Client: The target is a ryanodine receptor Ryr domain-containing protein.

Target sequence: MTTKAHTENIARVCHEANRAWCAINGDTSQQPWEEAEGWQRDSAIKGVEFTLANPDAPDSAQHDAWMADKLAQGWTYGPVKDAGAKTHPCLVPFEELPPMQQAKNKLFKAVVLALA

Starting nanobody, numbered sequentially along the chain: QVQLVESGGGLVQPGGSLRLSCAASGFGPGFFRNLYLGWFRQAPGQGLEAVAAISATGRRTYYADSVKGRFTISRDNSKNTLYLQMNSLRAEDTAVYYCAAAGMYDGNADYSEQYWGQGTLVTVSS

Consultant: All structures and binding effects here are predictions, so experiments might show something different.

Client: How does the binder edit R59Q, in CDR2, fare?

Consultant: It scores below the starting design, which remains our template, the best design so far. Neither has a reliable placement on the target, so contacts cannot explain the drop.

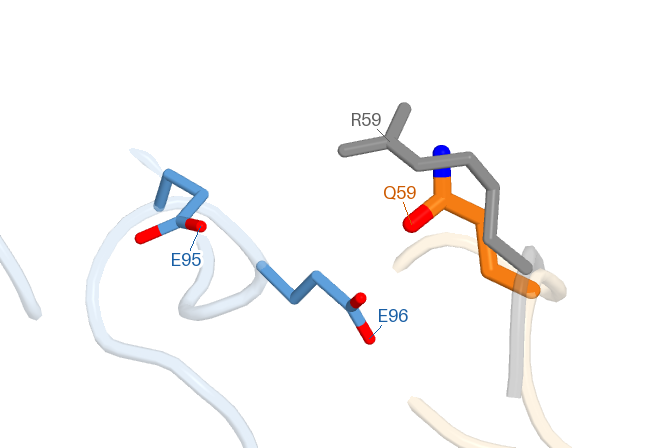
R59Q near target E95 and E96, with the old side chain gray, the new one orange and target residues blue. Here and below, any dashes link polar atoms that lie close in one sampled model; the discussion ignores those that don't recur across predictions.

Client: What about N108D in CDR3?

Consultant: It scores level with the template and is not kept. The binder now has a defined pose, with its aspartate touching and hydrogen-bonding to target W66, but this brings no advantage.

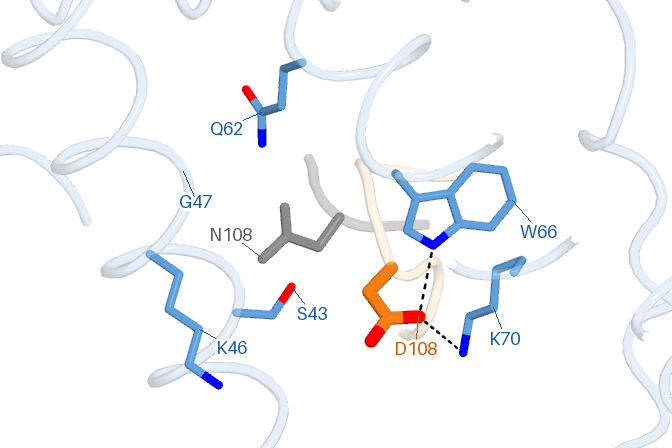
N108D with target S43, K46, Q62 and W66.

Client: And G107L, next door?

Consultant: It is predicted to boost binding and becomes the template. The previously uncertain pose settles, with the leucine against target F108 and its backbone hydrogen-bonded to target Q62. Leucine probably supplies nonpolar surface that glycine cannot.

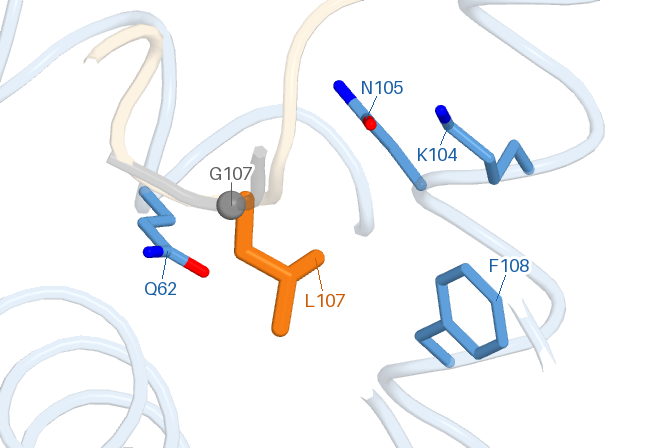
G107L with target Q62, N105 and F108.

Client: What do I54F and R60A do together in CDR2?

Consultant: The pair is computed to be unfavorable. In the template, binder I54 makes a backbone hydrogen bond to target Y77, while binder R60 lies against target Y77, V92 and P93. The edited binder cannot be placed reliably, and either edit could be responsible.

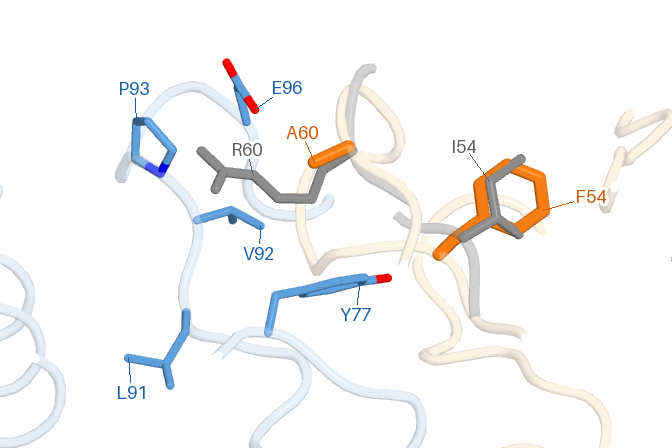
I54F and R60A laid onto the template's pose, near target Y77, V92 and P93.

Client: How about Y105V with Y111N in CDR3?

Consultant: That design scores far below the template, and its pose is uncertain. Binder Y105 normally meets target H88, P89 and C90, and binder Y111 meets target Q30, W39 and Q40. Removing both rings plausibly weakens two patches, though their shares cannot be separated.

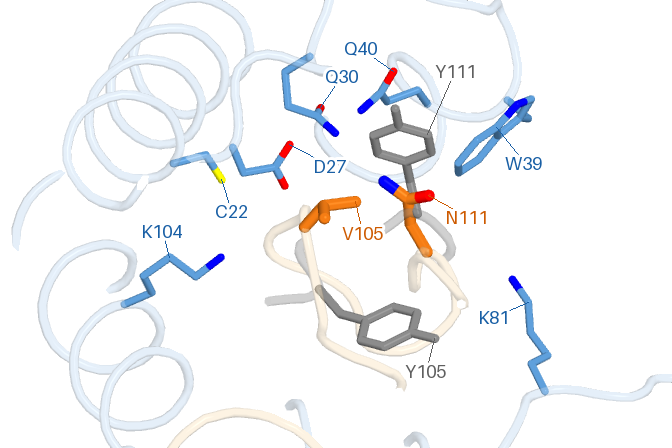
Y105V and Y111N with target Q30, W39, Q40 and K104.

Client: And Y36T in CDR1 with T61K in CDR2?

Consultant: Together they are predicted to diminish binding, leaving no dependable pose. Binder Y36 rests on target P89, C90 and P98 and hydrogen-bonds to Q101, whereas binder T61 only grazes target Y77. The tyrosine has more contacts to lose, but neither edit is isolated.

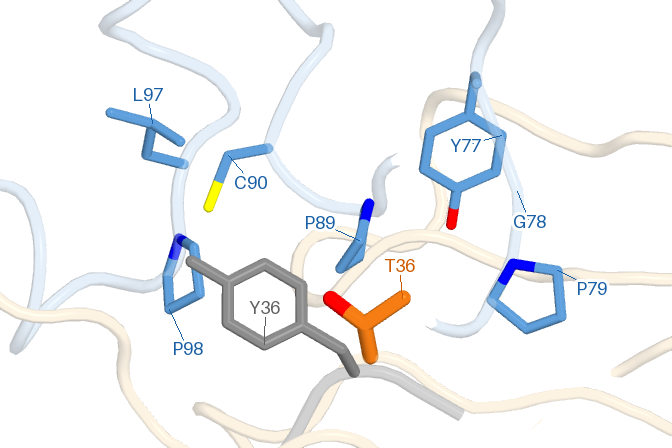
Y36T with target P89, C90 and P98.

Client: What happens with M104P in CDR3?

Consultant: It is computed to be neutral, so methionine stays. Of target W21, M100, Q101 and K104, proline retains only M100. Binder L107 also loses its hydrogen bond to target Q62, while binder E113 gains contact with target D27, perhaps compensating.

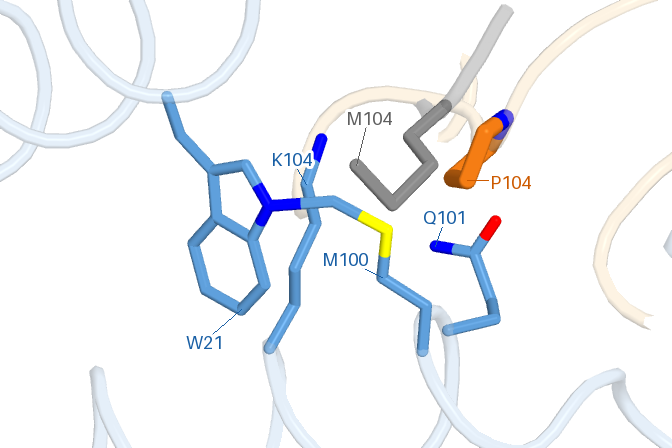
M104P with target W21, M100, Q101 and K104.

Client: What about Y105N alone?

Consultant: This scores below the template, with no clear pose. Besides its packing, binder Y105 makes backbone hydrogen bonds to target Q101 and K104. Asparagine could make those too, so the missing ring is the likelier cause.

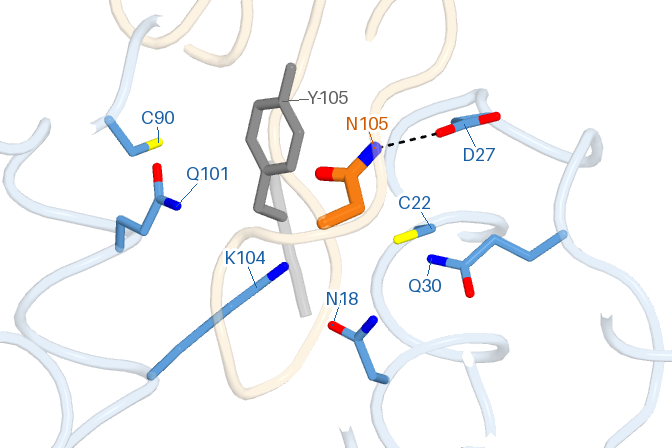
Y105N with target C90, Q101 and K104.

Client: Back in CDR2, what does R59N do?

Consultant: Predicted binding is essentially unchanged, and the template stands. Arginine leans on target E96, which asparagine scarcely reaches. That contact seems dispensable, leaving the earlier glutamine result unexplained.

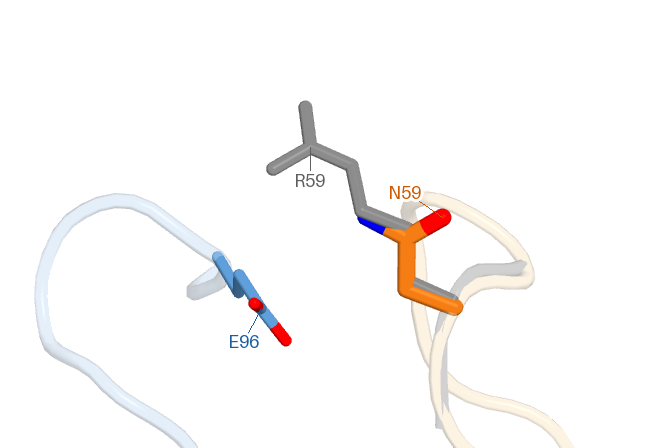
R59N beside target E96.

Client: And N34I in CDR1?

Consultant: The edit is computed to be unfavorable. The asparagine sits against target P98 and M100 and hydrogen-bonds to the M100 backbone. Isoleucine's side chain cannot make that bond, which may be why the pose becomes uncertain.

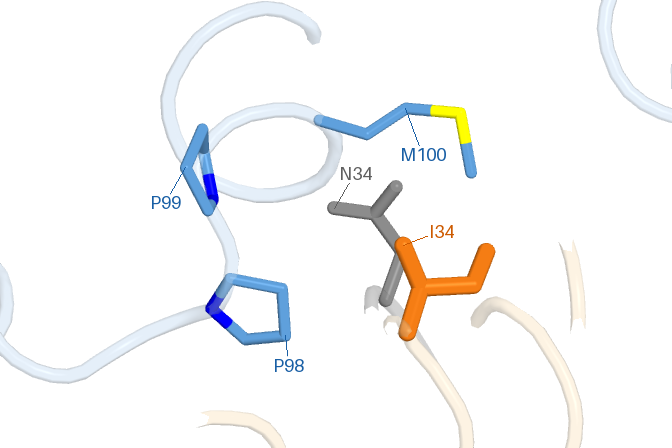
N34I with target P98, P99 and M100.

Client: How does Y62V in CDR2 compare?

Consultant: It scores above the template and is carried forward. Tyrosine spans target Y77, G78 and P79, while valine touches only Y77. A smaller residue may let this target loop sit more comfortably, though the contacts alone do not explain the gain.

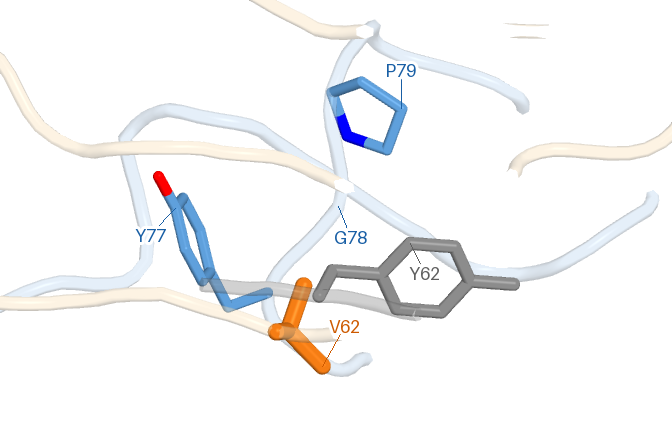
Y62V with target Y77, G78 and P79.

Client: What about G38W in CDR1?

Consultant: It is predicted to diminish binding sharply. The glycine just brushes target P79, and with tryptophan no reliable pose emerges. There is probably no room for so large a ring.

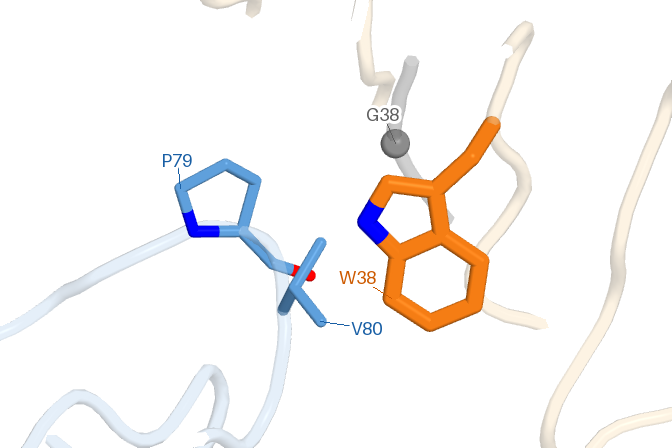
G38W with target P79 and V80.

Client: And Y36M combined with L107N?

Consultant: The combination scores below the template. Methionine keeps the packing on target P89, C90 and P98 but lacks the hydrogen bond to Q101. Asparagine still meets target Q62 and F108 but loses C14, and binder A53 leaves target G78. Either the lost bond or the reduced packing could matter.

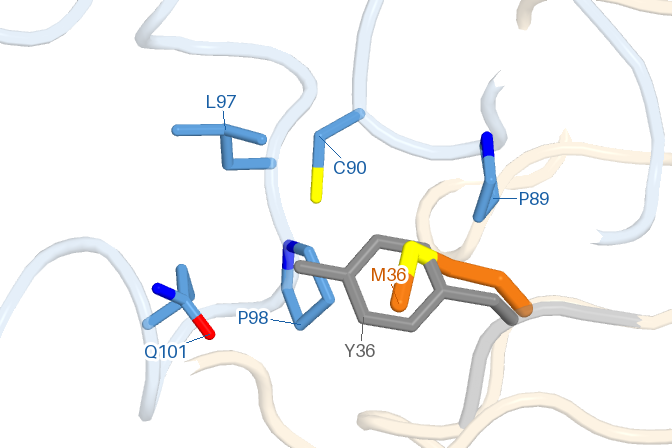
Y36M with target P89, C90, P98 and Q101.

Client: What comes of A109Y with Y115H, both in CDR3?

Consultant: They are predicted to boost binding greatly, giving a new template. Tyrosine keeps alanine's contacts with target W66, C90 and H88, adds packing on H63 and H88, and hydrogen-bonds to H63 and N105. Binder position 115 bonds to target D27 either way.

Elsewhere, binder R60 gains a salt bridge to target E96, while binder N108 loses hydrogen bonds to target S43 and Q62. The new ring appears to fill a partly polar pocket, but this design alone cannot assign credit.

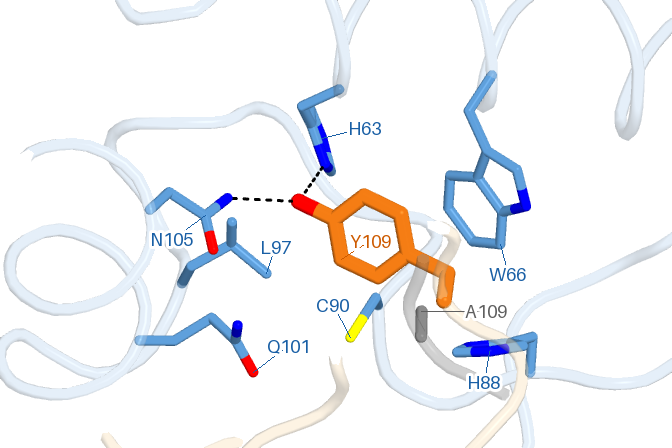
A109Y with target H63, W66, H88 and N105.

Client: How does M104P fare on this template?

Consultant: Here it is computed to be unfavorable. Proline still touches target M100, Q101 and K104, but loses P98 and the backbone hydrogen bond to K104. Proline's lack of an amide hydrogen may matter, although its earlier neutrality suggests the cost depends on the surrounding interface.

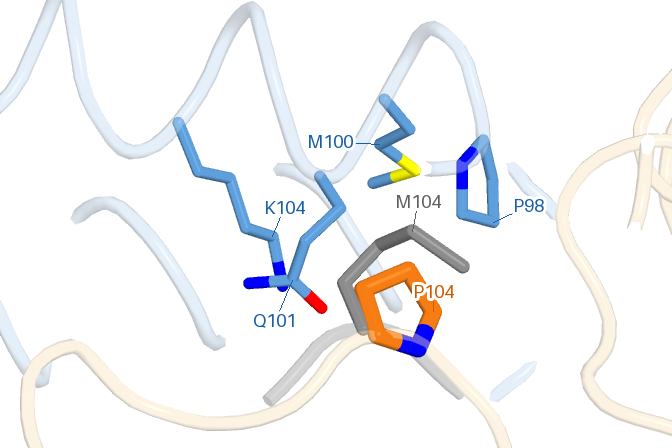
M104P with target P98, M100, Q101 and K104.

Client: What about V62Y, restoring that tyrosine?

Consultant: It scores below the template, so valine stays. The ring regains target G78 and P79, but binder A53 loses target G78 and binder Y105 loses target K81. Bulk here seems to cost contacts elsewhere.

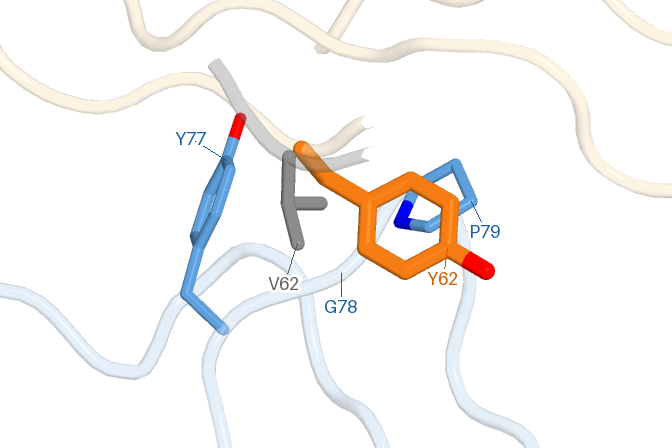
V62Y with target Y77, G78 and P79.

Client: And L107G?

Consultant: That is computed to be strongly unfavorable. Glycine keeps the backbone hydrogen bond to target Q62 but gives up the packing on G47, N105 and F108. This points to leucine's side chain as the useful part.

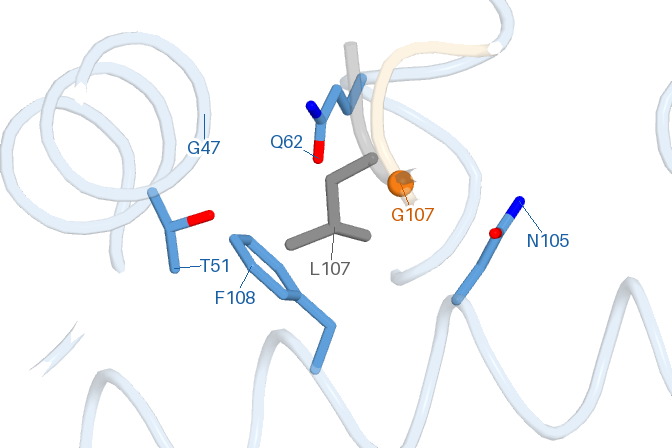
L107G with target G47, Q62, N105 and F108.

Client: What does Y109A do?

Consultant: The design scores far below the template. Alanine loses the hydrogen bonds to target H63 and N105 and the packing on H63 and H88. Since binder H115 is still present, this isolates a large predicted contribution from the tyrosine.

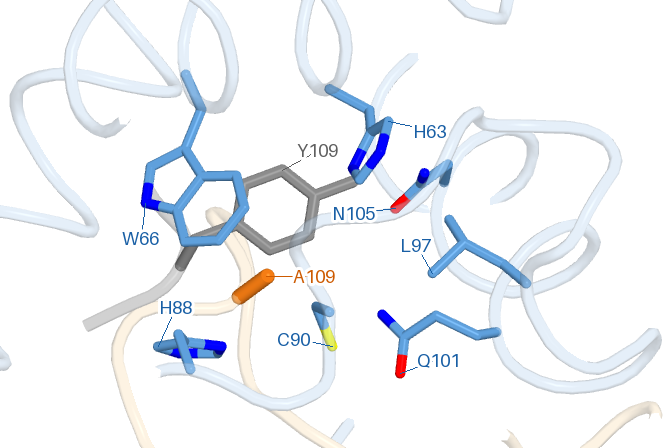
Y109A with target H63, W66, H88 and N105.

Client: Which design is best overall?

Consultant: The one carrying Y62V, G107L, A109Y and Y115H, which scores far above the start and has a confidently modelled interface.

Its sequence: QVQLVESGGGLVQPGGSLRLSCAASGFGPGFFRNLYLGWFRQAPGQGLEAVAAISATGRRTVYADSVKGRFTISRDNSKNTLYLQMNSLRAEDTAVYYCAAAGMYDLNYDYSEQHWGQGTLVTVSS

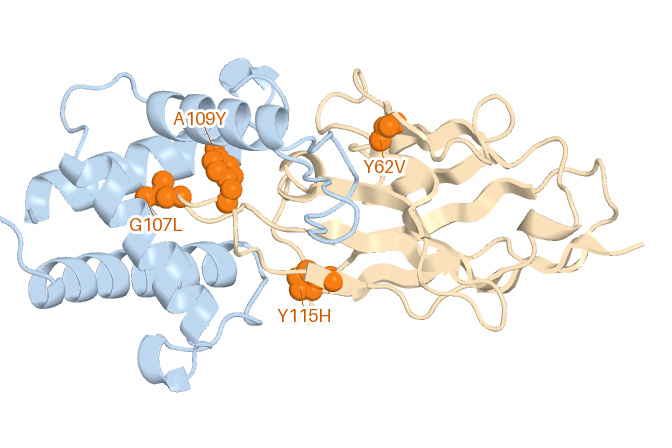
The final complex, with the target pale blue, the binder pale orange and side chains that differ from the start as orange spheres.

Client: So what does this target want from a binder?

Consultant: The predictions favor large, well-packed side chains in CDR3. Binder position 109 suits tyrosine, which both packs among target H63, W66 and H88 and forms hydrogen bonds. Position 107 suits a nonpolar leucine against target F108, and 105 an aromatic ring against target H88, P89 and C90. In CDR1, they favor an asparagine at 34 that bonds to the target's M100 backbone. Binder Y36 and Y111 also look worth keeping, though that evidence comes from paired edits.

Beside the target loop from Y77 to P79, smaller binder residues do better: valine at 62 and glycine at 38. The predictions argue against bulky rings there, proline at 104 in the final interface, and trimming the side chains at 105, 107 or 109.